The target was arsenate reductase from Streptomyces, an enzyme that reduces arsenate to arsenite. The binder was an antibody Fv, with residues numbered sequentially along each chain.

Target sequence: MEIWINPACSKCRSAVSLLDAEGADYTVRRYLEDVPSEDEIRAVLDRLGLEPWDITRTREAAAKELGLGEWARDAGARDRWITALAEHPGLIQRPIITADDGTAVVARTEEAVRDALSR

Starting design: VH: EVQLVESGGGLVQPGGSLRLSCAASGYILDDDLINWVRQAPGKGLEWVGMILPEFSYTRYNQKFKDRFTISVDKSKNTLYLQMNSLRAEDTAVYYCARDLGESFSLAFAYWGQGTLVTVSS VL: DIQMTQSPSSLSASVGDRVTITCRASKTIKSRLAWYQQKPGKAPKLLIYSASSLQSGVPSRFSGSGSGTDFTLTISSLQPEDFATYYCQQTKKVPLTFGQGTKVEIK

This is the structural model for those sequences.
């Protein structure tokens, strides 16, 4: 199990606290310091079963500066979105847990963290 | 600096109820686990339960299931332990205790001074 | 549930003695173990976390060792203020459990 976190994010700290209380074994990826490559972002999107716009924090200043609200959300635009996430990792929604079965969730609730633990 | 201050202990009859409070200062009750731990006179330490306020995640020692409830009032930065159907064996000093998350995961670096609950006729 | 067994339940020692207290977990807890000191009428005080990490403000005569299921707290030269009861606690997962305690008394 791996968790992508921003330590400044309360949802990330709460997810880690819950994992600890349940006795989970996991590794931590501080994705703002150890920035994921485009290929790593593609891999995590595949594990999530989501598209890049589904995990983009569109209210961030960088999202407004890039004009992400104007971008198409289709197969033709997908690589552009992934490049934006790799160049601006603060846009990535967090935390993301990759479960032991290799699937992933965006773990912002107790239910999502527990679901990841059950996999 | 982090401080935890328990209150609300006292004498109560068997079958009675009591609500303990733990006022936290120096940090916000939100994304770290906070616990209740008790100690009967002359006995060892016993974990009662915990809450993670942001997720409303609670866990209890099964011994106390359905009799004890942990809650938080974030506006008062205060942890509560509601104790119902009290028995003589629940006589103890009750502590609130906090770990520091990742670095001190479930090790209690901060303790209140405790509040005594006496269950007696 | 993970049961914690401390040994001995009590011991008598003199100032300056080396004191060793052991703690055994019923299942592996890796290094997820804490040690506490408690004096009468006071809250427990954290001494050691993660089996061997010394808490801030704790004298260096206290040390912890072990991993898996067998753990040791050592006081290298017992001082008058060290006469207390010591507890281990597993920090691996809920329900959190403590050892029964070891009372260290003056000889």
């Amino acid at each position: 199990m791996e968790i992508w976190i921003n330590p400044a994010c309360s949802k990330c700290r709460s997810a880690v606290s819950l994992l600890d209380a349940e006795g989970a074994d996991y590794t931590v990826r501080r994705y703002l310091e150890d920035v994921p490559s485009e290929d790593e972002i593609r891999a995590v999107l595949d594990r999530l079963g989501l598209e890049p716009w589904d995990i983009t924090r569109t209210r961030e200043a960088a999202a407004k500066e890039l004009g992400l609200g104007e971008w198409a959300r289709d197969a033709g635009a997908r690589d552009r979105w992934i490049t934006a996430l790799a160049e601006h990792p603060g846009l990535i929604q967090r935390p993301i847990i990759t479960a032991d079965d290799g699937t992933a969730v965006v773990a912002r609730t107790e239910e999502a963290v527990r679901d990841a633990l059950s996999r | 600096e982090v401080q935890l201050v328990e209150s609300g202990g006292g004498l109560v009859q068997p079958g009675g109820s009591l609500r303990l409070s733990c006022a936290a200062s120096g940090y916000i009750l939100d994304d770290d686990l906070i616990n209740w731990v008790r100690q009967a006179p002359g006995k060892g330490l016993e974990w009662v339960g915990m809450i993670l306020p942001e997720f409303s995640y609670t866990r209890y020692n099964q011994k106390f299931k359905d009799r004890f409830t942990i809650s938080v009032d974030k506006s008062k930065n205060t942890l509560y332990l509601q104790m119902n159907s009290l028995r003589a064996e629940d006589t103890a000093v009750y502590y609130c205790a906090r770990d520091l998350g990742e670095s001190f995961s479930l090790a209690f670096a901060y303790w209140g001074q405790g509040t005594l609950v006496t269950v007696s006729s | 549930d993970i049961q914690m067994t401390q040994s001995p339940s009590s011991l008598s020692a003199s100032v300056g003695d080396r004191v060793t207290i052991t703690c055994r977990a019923s299942k592996t807890i890796k290094s997820r173990l804490a040690w506490y000191q408690q004096k009468p009428g006071k809250a427990p005080k954290l001494l050691i976390y993660s089996a061997s990490s010394l808490q801030s403000g704790v004298p260096s005569r206290f040390s912890g060792s072990g991993s898996g299921t067998d753990f040791t707290l050592t006081i290298s030269s017992l001082q008058p203020e060290d006469f207390a009861t010591y507890y281990c606690q597993q920090t691996k997962k809920v329900p959190l459990t403590f050892g029964q305690g070891t009372k260290v008394e003056i000889k």

The site centred on the target helix running from S10 to E22. It extended into the following loop and strand, from G23 to R30, and across to a neighbouring patch formed by R108, T109, E110 and R114. Throughout, binder residues carry the label VH or VL, and unlabelled residues belong to the target. All structures and outcomes here came from computational prediction rather than measurement, so real binding may differ.

## Design 1: VH D32E

VH D32, in CDR-H1, only grazed target S17 in the starting design. Lengthening it to glutamate had a positive predicted effect, and this became the best design so far.

VH E32 lay loosely against R13 as well as S17, and VL R32 gained a salt bridge with D25. The longer side chain may have brought its negative charge nearer R13, although such light contact did not fully explain the gain.

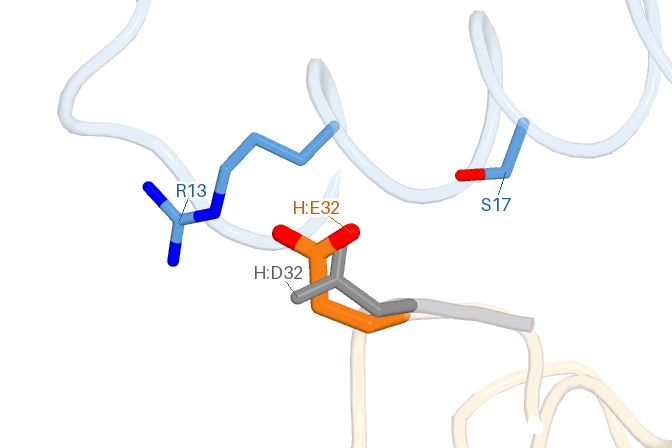
VH D32E is shown with target R13 and S17, with the old side chain in gray, the new one in orange and target residues in blue. The close-ups each come from a single predicted structure, whose polar contacts are dashed; the text goes by what most predictions agree on, which may be fewer bonds.

## Design 2: VH Y57K

VH Y57, in CDR-H2, packed against L18, A21, E22, E110 and R114 and hydrogen-bonded to E22. Lysine here was predicted to be very harmful, and the mutation was dropped.

The complex could no longer be placed with confidence. Although lysine might seem suited to the nearby glutamates, its thin, flexible chain probably could not replace a ring lying across L18 and A21.

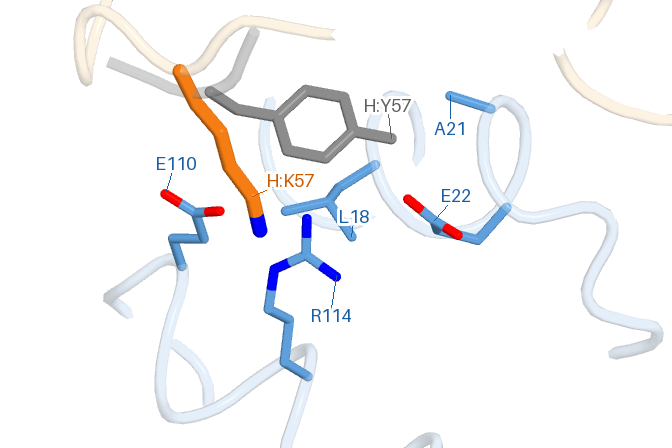
VH Y57K is laid onto the earlier design's pose, beside target L18, A21, E22, E110 and R114.

## Design 3: VH L33A + VH F104Y + VL K93Y

VH L33 rested on S17. VH F104, in CDR-H3, packed against Y26 and made a backbone hydrogen bond to D20, while VL K93 skimmed the stretch from D20 to G23. The predicted effect of the combination was negative, so design 1 stayed in place.

Neither new tyrosine held a steady contact, and VH A33 made a backbone hydrogen bond to S17. VH D30 and VH D31 gained backbone bonds with S14, but VH E54 lost its hydrogen bonds to S10 and S14. This suggested that the binder had shifted along the helix, though no single mutation could be blamed.

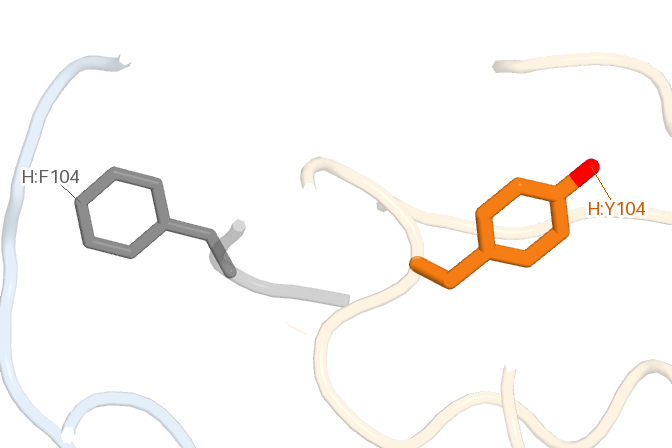
VH F104Y is shown with the old binder laid onto the new pose and no target residue close enough to draw.

## Design 4: VH F55L

VH F55, in CDR-H2, sat between the site's helix and the neighbouring patch, touching S14, A15, L18, R108, T109 and E110. The change to leucine had a strongly negative predicted effect and was not kept.

VH L55 packed only against E110, and VH E54 lost contact with S10 and its packing on K11. New salt bridges from VH E32 to R13 and from VH E102 to R30 did not compensate. Hydrophobicity alone seemed insufficient here, and a broad ring was probably needed to span both surfaces.

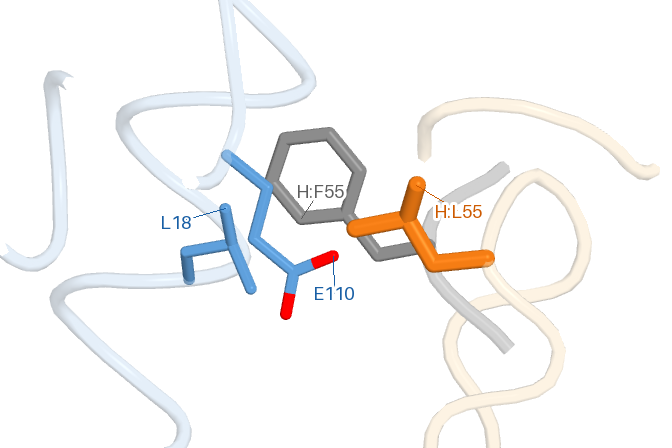
VH F55L is shown with target L18 and E110, with the old binder laid onto the new pose.

## Design 5: VH S103P

VH S103, in CDR-H3, made only glancing contact with V16, D20, Y26 and V28. Proline was predicted to be harmless but no improvement, and design 1 remained the best design so far.

VH P103 packed against V16, Y26 and V28, a nonpolar patch suited to its ring. However, VL R32 lost its salt bridge with D25 and VL V94 lost its hold on A21, which may have cancelled the benefit.

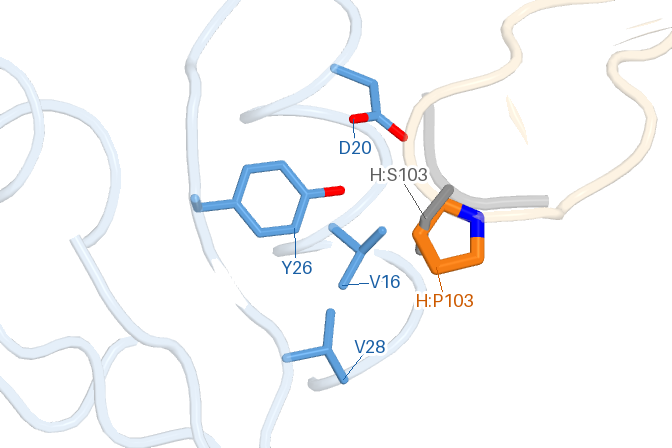
VH S103P is shown with target V16, D20, Y26 and V28.

## Design 6: VH Y57R

This design replaced VH Y57 with arginine, removing the ring that covered L18, A21, E110 and R114 and the hydroxyl that bonded to E22. The predicted effect was severely negative, and tyrosine was retained.

As with lysine, no reliable binding pose emerged. Arginine offers a flat end group and hydrogen-bond donors, but these apparently could not substitute for aromatic packing. A positive charge near R114 may also have been unfavourable.

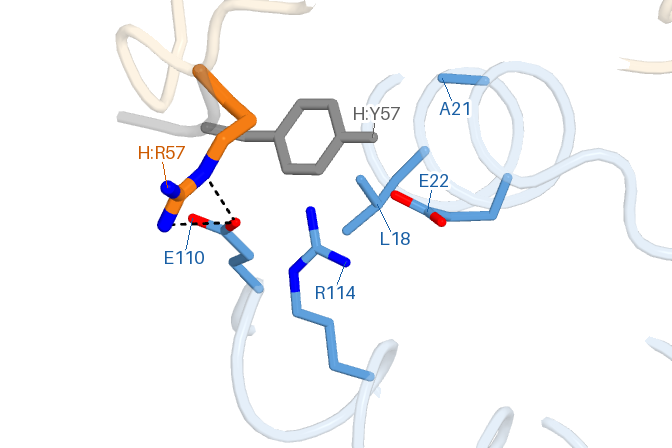
VH Y57R is shown with target L18, A21, E22, E110 and R114.

## Design 7: VH D31G

VH D31, in CDR-H1, packed against S10 and R13 and formed a salt bridge with R13. Removing its side chain was predicted to be helpful, and VH D31G joined VH D32E in the best design so far.

VH G31 made a backbone hydrogen bond to S17, and its neighbours took over the old contacts. VH D30 packed against S10, and both VH D30 and VH E32 formed salt bridges with R13, although VL V94 let go of A21. Glycine probably gave the loop the room or flexibility to present these flanking acids to the arginine.

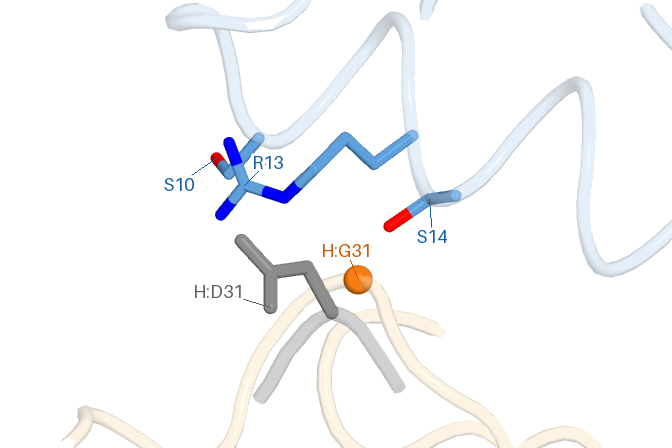
VH D31G is shown with target S10, R13 and S14.

## Design 8: VH L29I

VH L29, in CDR-H1, had no lasting contact with the target. Swapping it for isoleucine had an essentially neutral predicted effect, so design 7 was retained.

VH I29 also stayed out of the interface, which likely explained why a similar hydrophobic residue was tolerated. A salt bridge appeared between VL K92 and D25 without a clear benefit.

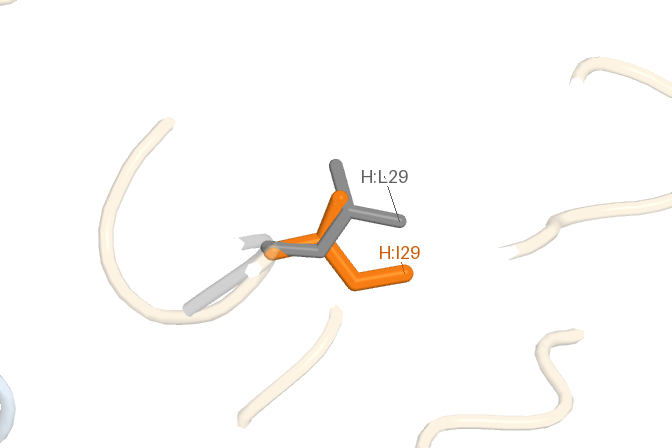
VH L29I is shown with no target residue close enough to draw.

## Design 9: VH G31D + VH E32D + VH E54D

These mutations restored the starting CDR-H1 and shortened an acid in CDR-H2. VH G31 had bonded to S17 through its backbone, and VH E32 had paired with R13. VH E54 had packed against and hydrogen-bonded to S10, K11 and S14, with a salt bridge to K11. Together the changes were predicted to be harmful and were discarded.

VH D31 regained its salt bridge with R13, but that residue lost its pairing at VH positions 30 and 32. VH D54 kept K11 and S14 but no longer reached S10. The result fitted a preference for the longer acids, but with both earlier gains undone, the cost of VH E54D itself was unknown.

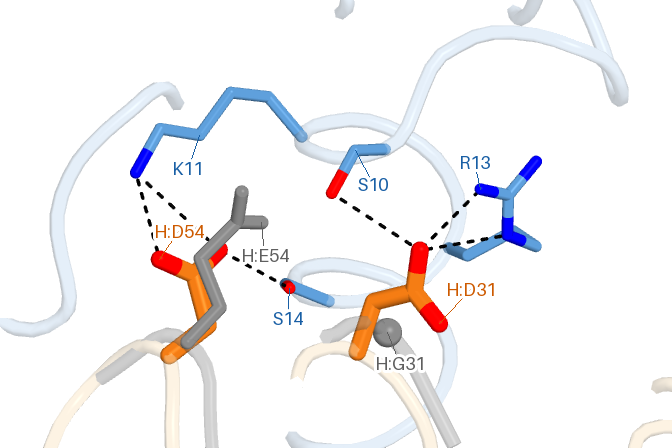
VH E54D and VH G31D are shown with target S10, K11, R13 and S14.

## Design 10: VH F104K

VH F104 lay against D25 and Y26 and made a backbone hydrogen bond to D20. With lysine in its place, the prediction was about unchanged, and design 7 remained the best design so far.

VH K104 kept the bond to D20, still packed against Y26 and added hydrogen bonds with that residue. The phenyl ring thus seemed dispensable as long as the backbone stayed engaged.

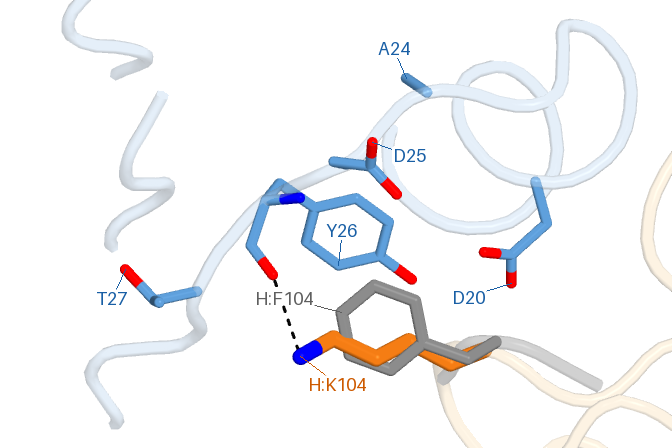
VH F104K is shown with target D20, A24, D25, Y26 and T27.

## Design 11: VH L52T + VH S105F + VH L106S

VH L52, in CDR-H2, covered S14, S17 and L18. In CDR-H3, VH S105 brushed D20 and VH L106 packed against it. This set had a large negative predicted effect and was not carried forward.

VH T52 touched only S17, and VH S106 made no steady contact. VH F105 packed against D20, but VH F104 lost its backbone bond there, and VH Y57 lost its packing on A21. Replacing both leucines with small polar residues probably left the helix poorly covered, although the bulky phenylalanine could also have contributed.

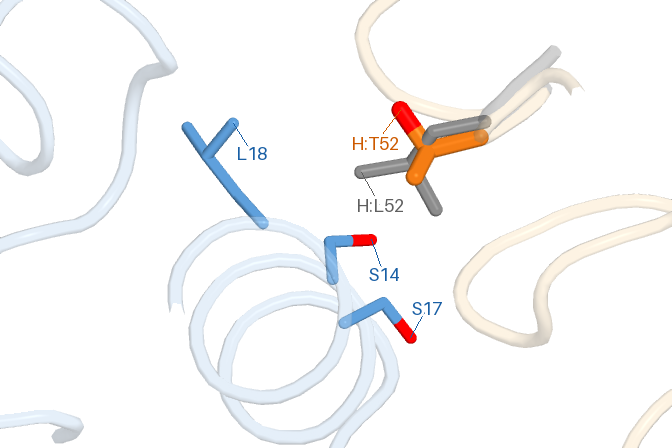
VH L52T is shown with target S14, S17 and L18.

## Design 12: VH E102V + VH S103P + VH F104G

In CDR-H3, VH E102 barely reached D20 and VH S103 rested on Y26. VH F104 packed against D25 and Y26, with its backbone bonded to D20. The predicted effect was positive, and all three mutations entered the best design so far.

VH P103 packed against V16, Y26 and V28, and VH G104 made backbone hydrogen bonds to D20 and Y26. VH V102 still only grazed D20, while VL K92 gained a salt bridge with D25. Glycine may have let the loop settle around the proline, and valine may have relieved repulsion from D20. Proline alone had been neutral in design 5, so the credit belonged to the combination.

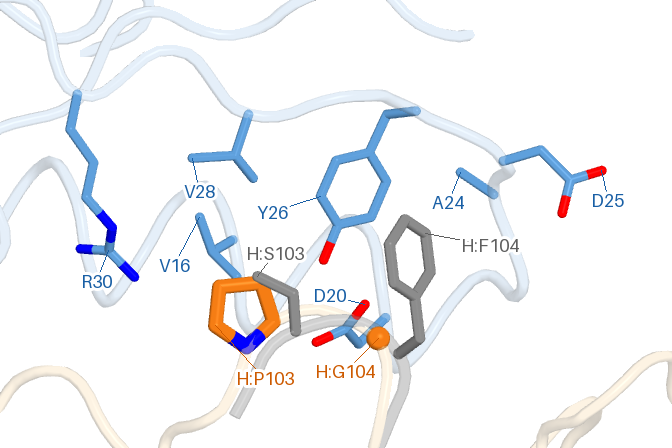
VH S103P and VH F104G are shown with target V16, D20, A24, D25, Y26, V28 and R30.

## Design 13: VH L52Y + VH E54T + VH F55H

VH L52 covered S14, S17 and L18, and VH E54 held S10, K11 and S14. VH F55 spanned S14, L18 and the stretch from R108 to E110. Changing them together was predicted to be highly harmful, leaving design 12 in place.

VH Y52 packed against R13, S14 and S17 and bonded to the S14 backbone, but missed L18. VH T54 had no steady contact, and VH H55 only brushed K11 and S14. Contacts from CDR-H1 and VH P103 were also lost. The likely cause was the combined loss of the acid at K11 and the nonpolar cover over L18.

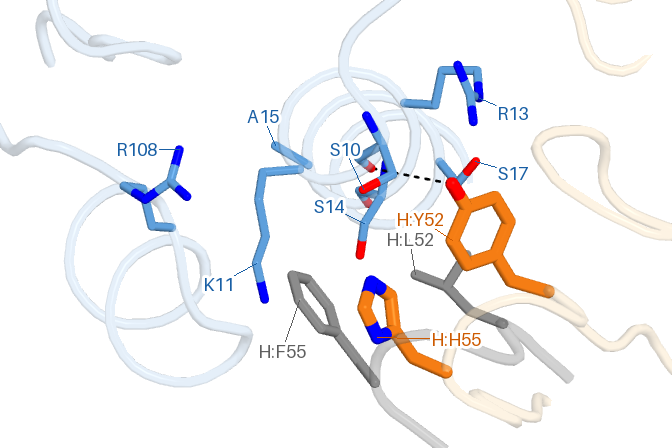
VH F55H and VH L52Y are shown with target S10, K11, R13, S14, A15, S17 and R108.

## Design 14: VH L52W + VH E54Y + VL R32V

VH L52 and VH E54 again began with their contacts along the helix, from S10 to L18. VL R32, in CDR-L1, formed a salt bridge with D20 and hydrogen-bonded to the A24 backbone. The predicted effect was strongly negative, and the mutations were dropped.

The binder had no dependable pose. Large aromatics may have crowded the helix, and the charged partners of K11 and D20 were gone, but these causes could not be separated.

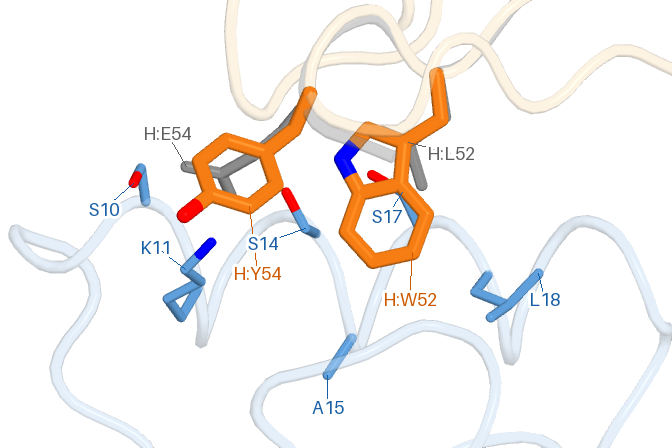
VH L52W and VH E54Y are laid onto the earlier design's pose, beside target S10, K11, S14, A15, S17 and L18.

## What this target wants from a binder

Design 12 was the best overall, carrying VH D31G + VH D32E + VH E102V + VH S103P + VH F104G. It was predicted to be far better than the start, with a confidently modelled interface.

Final design: VH: EVQLVESGGGLVQPGGSLRLSCAASGYILDGELINWVRQAPGKGLEWVGMILPEFSYTRYNQKFKDRFTISVDKSKNTLYLQMNSLRAEDTAVYYCARDLGVPGSLAFAYWGQGTLVTVSS VL: DIQMTQSPSSLSASVGDRVTITCRASKTIKSRLAWYQQKPGKAPKLLIYSASSLQSGVPSRFSGSGSGTDFTLTISSLQPEDFATYYCQQTKKVPLTFGQGTKVEIK

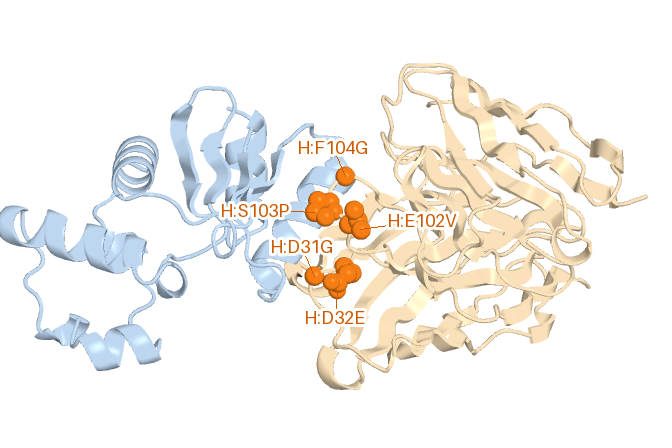
The whole final complex is shown with the target in pale blue, the binder in pale orange and the side chains that differ from the start as orange spheres.

The predictions favored aromatic packing from CDR-H2, with VH F55 and VH Y57 reaching from L18 to the patch around E110. Both were costly to replace on their own. A medium-sized hydrophobe at VH L52 and a long acid at VH E54, facing K11, also appeared to suit the helix, though these were only changed in combinations.

In CDR-H1, the favored arrangement was glycine at VH position 31, between VH D30 and VH E32, which both paired with R13. In CDR-H3, it was VH V102, VH P103 and VH G104 together, placing proline on V16, Y26 and V28 and the backbone against D20 and Y26. Basic residues met the target's acids in the final model: VH R59 at E22, VL R32 at D20, and VL K30 and VL K92 at D25.

The predictions argued against lysine or arginine at VH position 57 and leucine at VH position 55. They also disfavored combinations that put small polar or bulky aromatic residues at VH position 52 or removed the acid at VH position 54. Additional salt bridges elsewhere did not make up for lost packing in CDR-H2.